Design review of a minibinder against bacterial tRNA-specific adenosine deaminase

The starting design is a 63-residue helical minibinder that sits against a helix and a neighbouring strand of bacterial tRNA-specific adenosine deaminase. All structures and outcomes here are computed predictions, with nothing measured in a laboratory.

Target sequence: MNIEKDIFFMKQALREARQAYDEDEVPVGCVIVKDNKIIARGHNTIEKLQDPTAHAEILCIGAAAQYLENWRLVDTVLYCTLEPCLMCAGAIQQARVRRIVWAAPDLRLGAGGSWINVFTEKHPFHRVECFSGICREESEQLMKQFFIEKRKEKREK

Starting design: MDKEELYKNITEEDAREALERIEKEGGYKFDIEDLDAAAVIAKEQGKPVTASNLVKVALEALE

This is the structural model for those sequences.
Amino acid sequence: MNIEKDIFFMKQALREARQAYDEDEVPVGCVIVKDNKIIARGHNTIEKLQDPTAHAEILCIGAAAQYLENWRLVDTVLYCTLEPCLMCAGAIQQARVRRIVWAAPDLRLGAGGSWINVFTEKHPFHRVECFSGICREESEQLMKQFFIEKRKEKREK
Amino acid sequence: MDKEELYKNITEEDAREALERIEKEGGYKFDIEDLDAAAVIAKEQGKPVTASNLVKVALEALE
Repeated sequence: MNIEKDIFFMKQALREARQAYDEDEVPVGCVIVKDNKIIARGHNTIEKLQDPTAHAEILCIGAAAQYLENWRLVDTVLYCTLEPCLMCAGAIQQARVRRIVWAAPDLRLGAGGSWINVFTEKHPFHRVECFSGICREESEQLMKQFFIEKRKEKREK
Repeated sequence: MDKEELYKNITEEDAREALERIEKEGGYKFDIEDLDAAAVIAKEQGKPVTASNLVKVALEALE
């Protein structure tokens, strides 16, 4: 575990989040890393796809599995700009991700401790190592800017 | 992290040139904190922290 590497890869997840912002999506981004290389990138595309499961983490896990030609993402680290919800936490466990790092807490739906903590529960097959807070302020700022802009657009319409 | 130890074999000018090469070759704007990660990775791989290795490591990490 190394904080400099975590910051670097979280900045890449934040670049994905900014792309979601530019696409008028809630700005959540994700990258998956194996052997110090990004093997998958993704960001929230719920509105574009009209798919309630099109979270950054879900898309990223699918892309990583295609890259590895293996649904088991052994020895990978997932970086997400927002604490995973219950759905994504389950997907991360199912995928055998070794470690997850997130930037900002999701106080309402976060399954890494904010709402519930799925990762401290004894999973029958796999334990995911968790670390939080990397680039938290930058992620929170991007989320705040997005919802301020959405509120402004609503008033102007 | 001890930045003096990490960068003991490279000058500030060489580090700046590495950032410029990464941006030019990779199309990504790096800052000095991003270079720190590349240096850590290079050291873990047993490679000297030189401008050339920093560029190579950074670009490989980004694909």

The binder's third helix lies along the target helix, with A37 against target F8, V40 and I41 against target K5, and E44 in a salt bridge with that lysine. Binder D31, E33 and D34 pair with target K11, while Y28 and F30 rest on target R15 and F8, respectively. In the binder's fourth helix, the backbones of A61 and L62 hydrogen-bond to target I38 and R41, and the terminal E63 lies over target I38 and I39. This design is the first running best.

Round 1. With A37->R, predicted affinity falls sharply. Alanine's methyl group rests on target F8, whereas the arginine variant has no reliable placement on the target. A long, charged side chain probably cannot fit where the two helices meet, and the starting design is kept.

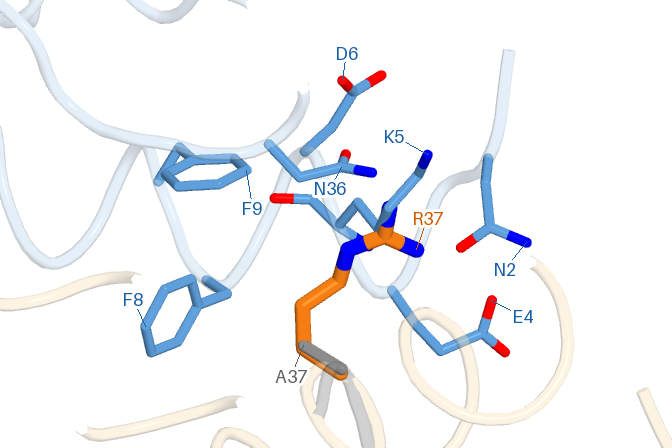
A37->R laid onto the earlier pose near target E4, K5 and F8, with the old side chain gray, the new one orange and target residues blue. In every panel, a dashed line is a polar contact in that particular model; the text counts only contacts that most of the models share.

Round 2. E60->S leaves predicted affinity essentially unchanged. Glutamate and serine both only graze target K37 from the fourth helix, which suggests that this side chain contributes little. Binder V40 gains contact with target N2, and binder E63 loses its packing against target I38. The substitution is not carried forward.

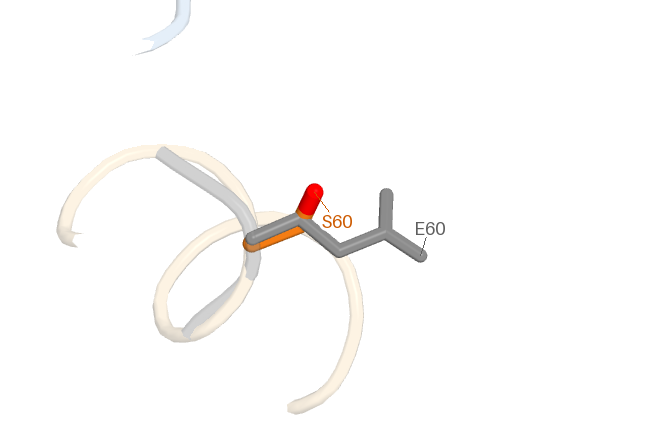
E60->S, with no target residue close enough to be drawn.

Round 3. The modelled interface deteriorates with D34->N. Aspartate touches target F8 and forms a salt bridge with target K11, but with asparagine the binder's position becomes uncertain. The two side chains are nearly the same size, so the lost negative charge is the likely cause. D34 stays.

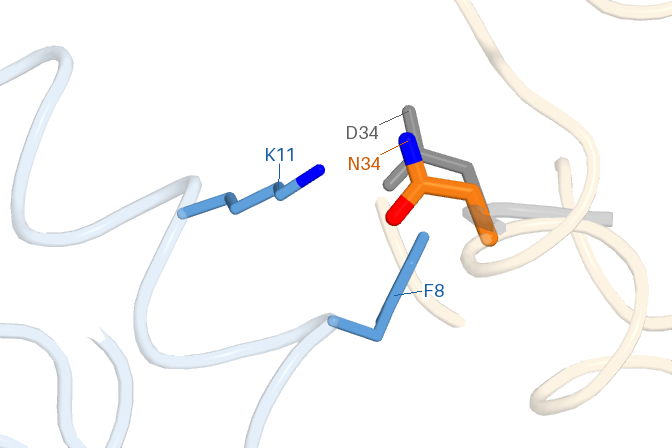
D34->N beside target F8 and K11.

Round 4. Y28->N + D34->M lowers predicted affinity. In the binder's loop, N28 keeps the contact with target R15 and adds a hydrogen bond to it. M34 still touches target F8 but cannot form the salt bridge to K11. That loss fits round 3, although the effects of the two substitutions cannot be separated. Neither is kept.

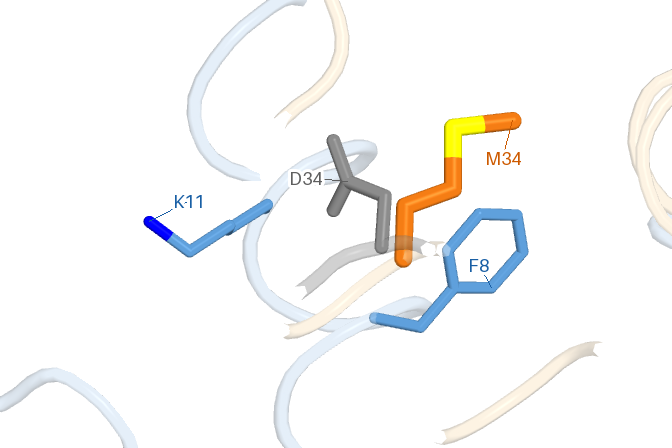
D34->M beside target F8 and K11.

Round 5. A37->E makes the modelled interface deteriorate badly. The snug contact of alanine with target F8 gives way to a complex with no dependable arrangement. Since both charges fare poorly here, size looks like the shared problem. The starting design remains the running best.

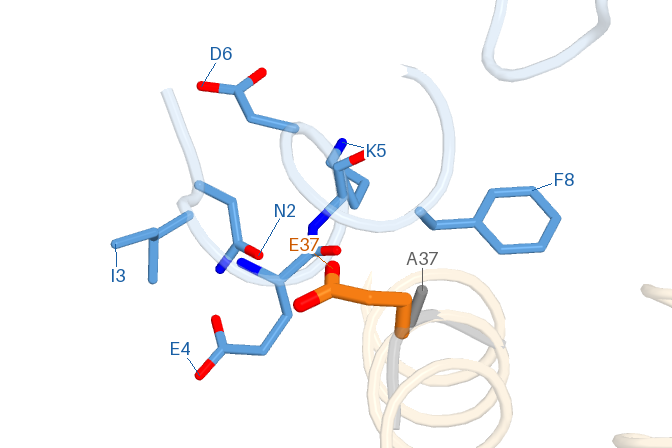
A37->E laid onto the earlier pose near target E4, K5, D6 and F8.

Round 6. Predicted affinity falls with E63->W. The terminal glutamate lies on target I38 and I39, yet a large aromatic ring beside these hydrophobic residues leaves the binding mode unresolved. Tryptophan may be too bulky for this spot on the strand, and it is dropped.

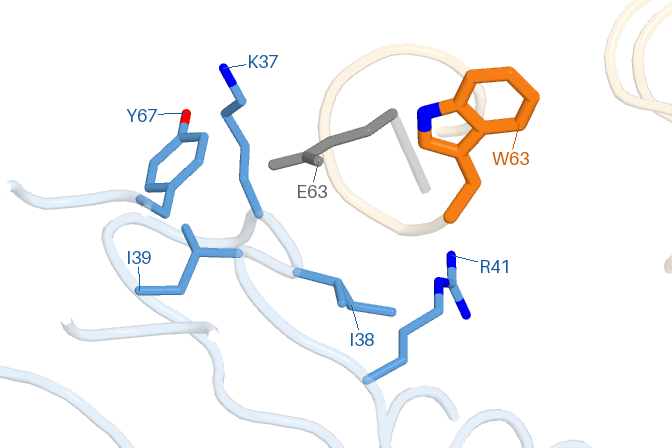
E63->W laid onto the earlier pose near target K37, I38, I39, R41 and Y67.

Round 7. With A38->L + E63->N, the modelled interface improves greatly. Binder A38, in the third helix, has no consistent target contact, while leucine reaches the ring of target F8. N63 exchanges glutamate's packing on target I38 and I39 for contact with K37 and a hydrogen bond to the I38 backbone. Binder A37 also picks up target E4. Extra hydrophobic burial and a better secured terminus could each help, but neither is tested alone. This variant becomes the running best.

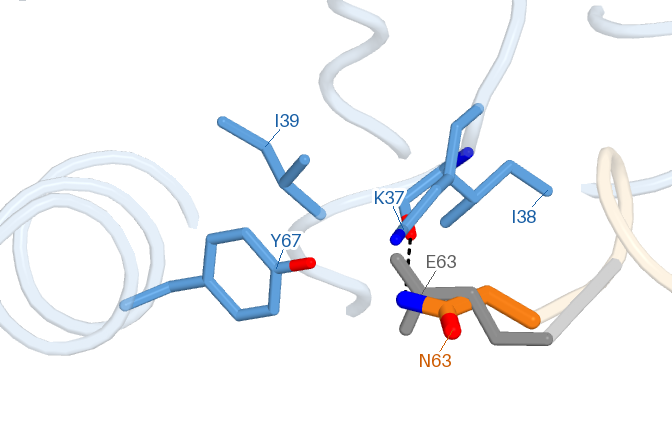
E63->N beside target K37, I38, I39 and Y67.

Round 8. A37->R + I41->Y brings a steep fall in predicted affinity. In the running best, A37 nestles among target E4, K5 and F8, and I41 meets target K5 and N36. With both enlarged, the binder cannot be placed with confidence. Round 1 suggests that arginine alone could account for this, so tyrosine's effect remains unknown. Both are discarded.

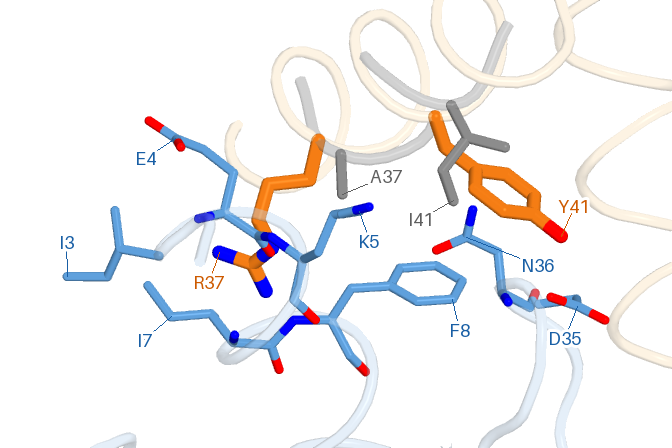
A37->R + I41->Y laid onto the earlier pose near target E4, K5, F8 and N36.

Round 9. The modelled interface deteriorates severely with A37->M. No well-defined contacts replace those of alanine with target E4, K5 and F8. Methionine is flexible and uncharged, which strengthens the inference that space is the limit here. The running best is unchanged.

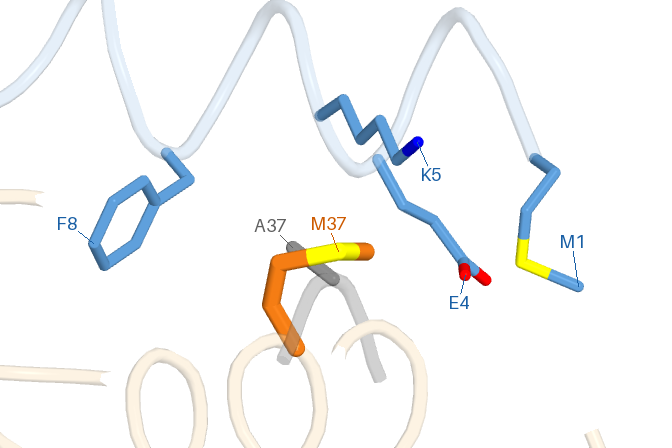
A37->M beside target M1, E4, K5 and F8.

Round 10. A37->R, now alone on the design carrying L38 and N63, again lowers predicted affinity sharply. Alanine's seat against target E4, K5 and F8 is lost, and no convincing alternative emerges. The gains of round 7 apparently cannot offset crowding here, so arginine is rejected.

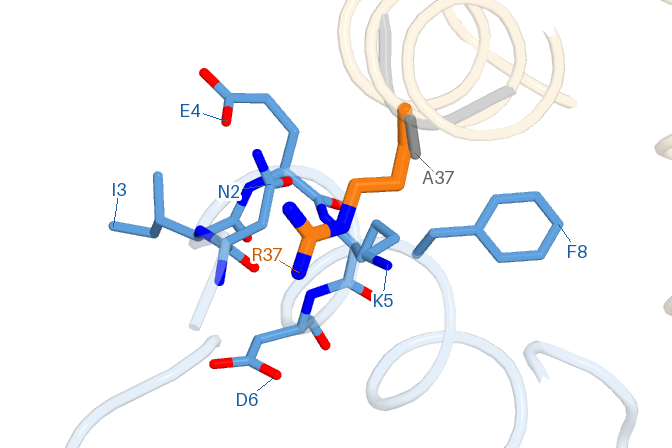
A37->R laid onto the earlier pose near target I3, E4, K5 and F8.

Round 11. With A61->S, predicted affinity falls. Serine preserves the backbone hydrogen bond with target I38 and adds a bond to the backbone of target N36, but it gives up alanine's contact with target F9. Binder D36 also loses touch with target E4. The new polar bond probably does not repay the lost nonpolar packing, and A61 is retained.

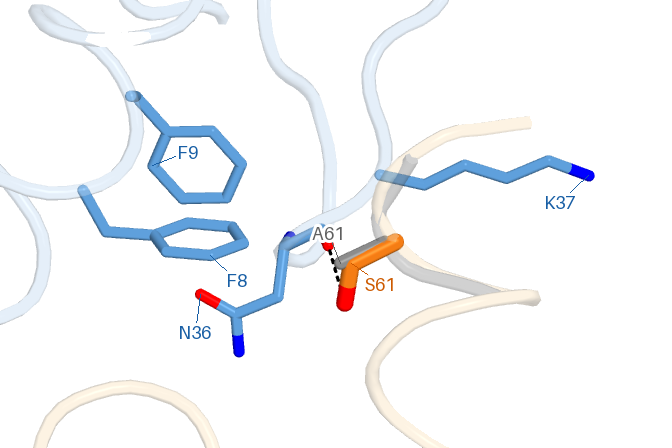
A61->S beside target F8, F9, N36 and K37.

Round 12. A37->H + L62->Y causes the modelled interface to deteriorate markedly. Before the change, A37 fits against target E4, K5 and F8, while L62 touches target F8 and Q12 and bonds to R41 through its backbone. Afterwards the docking is uncertain. Histidine fits the pattern of excess bulk at position 37, though tyrosine may contribute too. Neither goes forward.

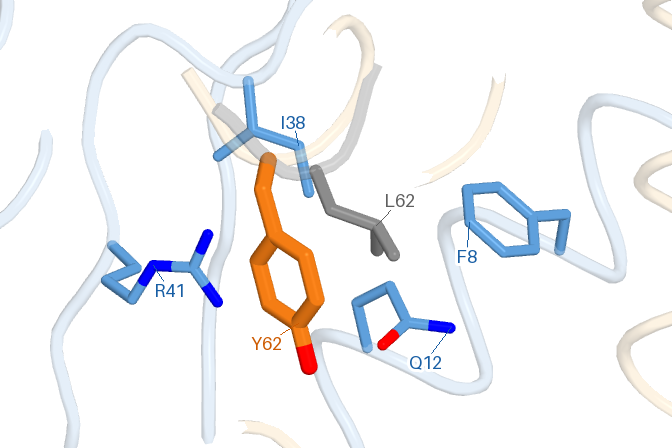
L62->Y beside target F8, Q12, I38 and R41.

Round 13. Predicted affinity rises with A37->G. Glycine only brushes target E4, K5 and F8, where alanine presses against them, but its neighbours gain packing: binder V40 with target N2, I41 with target F9, and E44 with target K5. Removing the methyl group plausibly lets the third helix settle closer, outweighing glycine's usual cost to helix stability. The G37 variant is now the running best.

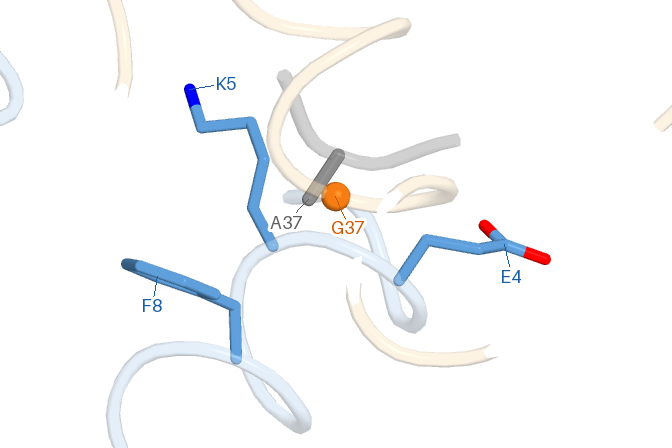
A37->G beside target E4, K5 and F8.

Round 14. G37->Y sends predicted affinity far lower. Glycine sits lightly by target E4, K5 and F8, whereas the tyrosine variant finds no settled position. The ring presumably holds the helices apart, as other large side chains here seem to do. G37 stays.

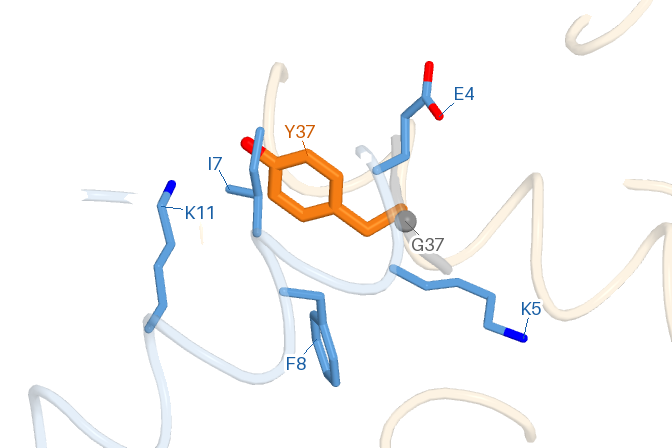
G37->Y beside target E4, K5, I7, F8 and K11.

Round 15. With E60->R, the modelled interface deteriorates greatly. Glutamate scarcely reaches target K37, while arginine forms a hydrogen bond to the backbone of target D35, so the contacts do not explain the result. Because serine is tolerated in round 2, an unfavourable positive charge near target K37 is more plausible than a need for the acid. E60 is kept.

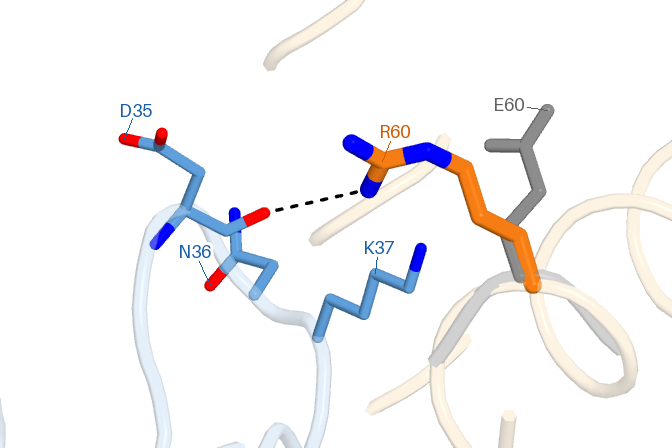
E60->R beside target D35, N36 and K37.

Round 16. The modelled interface improves with D34->E. In the running best, aspartate forms a salt bridge with target K11. Glutamate, one methylene longer, lies against target F8 and K11, hydrogen-bonds to Q12 and forms a salt bridge with R15. Binder D31 gains a salt bridge to target K11, and both D31 and E33 now pack against that lysine, although A61 loses target F9. Keeping the charge while extending its reach appears to let the acidic cluster serve both basic residues. This variant becomes the running best.

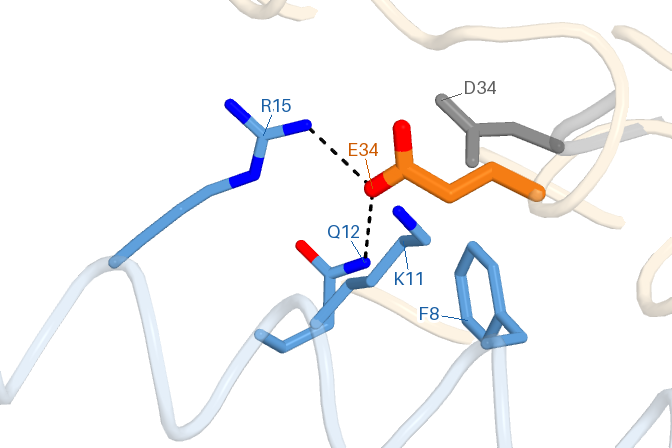
D34->E beside target F8, K11, Q12 and R15.

Round 17. D36->T + A61->L produces a large fall in predicted affinity. T36 still touches target E4, L61 still touches target F8, and binder E44 gains a hydrogen bond to target N36. However, the bonds from binder positions 61 and 63 to the target I38 backbone disappear, as do L62's bond to target R41 and V40's contact with target E4. Leucine may push the binder's end off the strand, though neither substitution is isolated. Both are dropped.

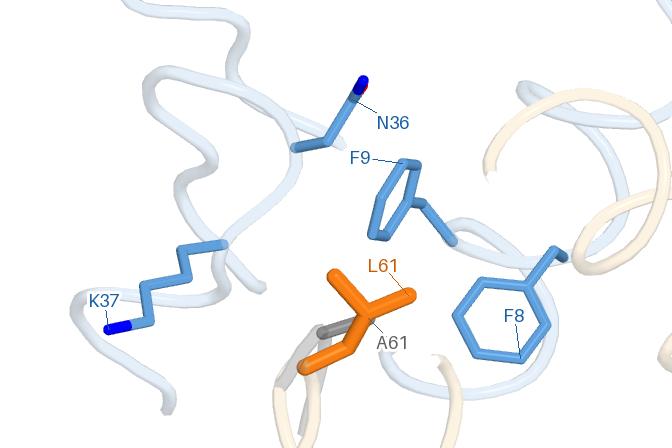
A61->L beside target F8, F9, N36 and K37.

The best design overall is that of round 16, which differs from the start by D34->E + A37->G + A38->L + E63->N. Its interface is confidently modelled, and its predicted affinity is far above that of the starting design.

Final design: MDKEELYKNITEEDAREALERIEKEGGYKFDIEELDGLAVIAKEQGKPVTASNLVKVALEALN

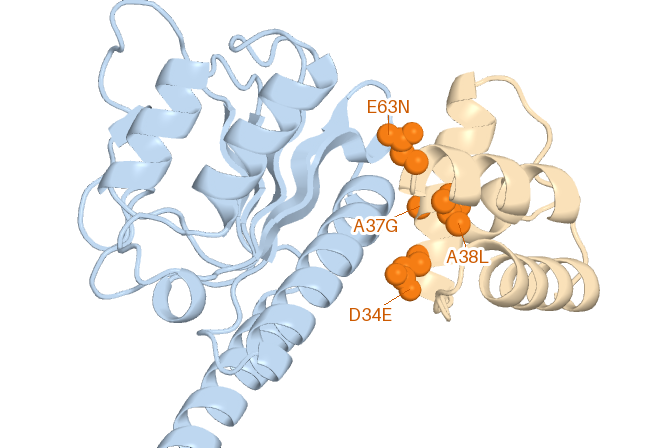
The final complex, with the target pale blue, the binder pale orange and the side chains that differ from the start as orange spheres.

Against this target, the predictions favour a helix that lies close to target E4, K5 and F8. Binder position 37 needs minimal bulk: glycine does best, alanine is next, and every variant with something larger fares far worse. Around it, hydrophobic side chains supply the packing, with binder F30 and L38 on target F8, V40 on target K5, and I41 on target K5 and F9. Acidic residues match the target's basic ones, with binder D31 and E33 at K11, E44 at K5, and glutamate at position 34 reaching R15.

Along the target strand, the predictions favour a compact end that preserves the hydrogen bonds to target I38 and R41, with alanine at binder position 61, leucine at 62 and asparagine at 63, although N63 is supported only together with L38. They argue against bulk at binder position 37, a neutral residue at 34, arginine at 60, serine or possibly leucine at 61, and tryptophan at 63.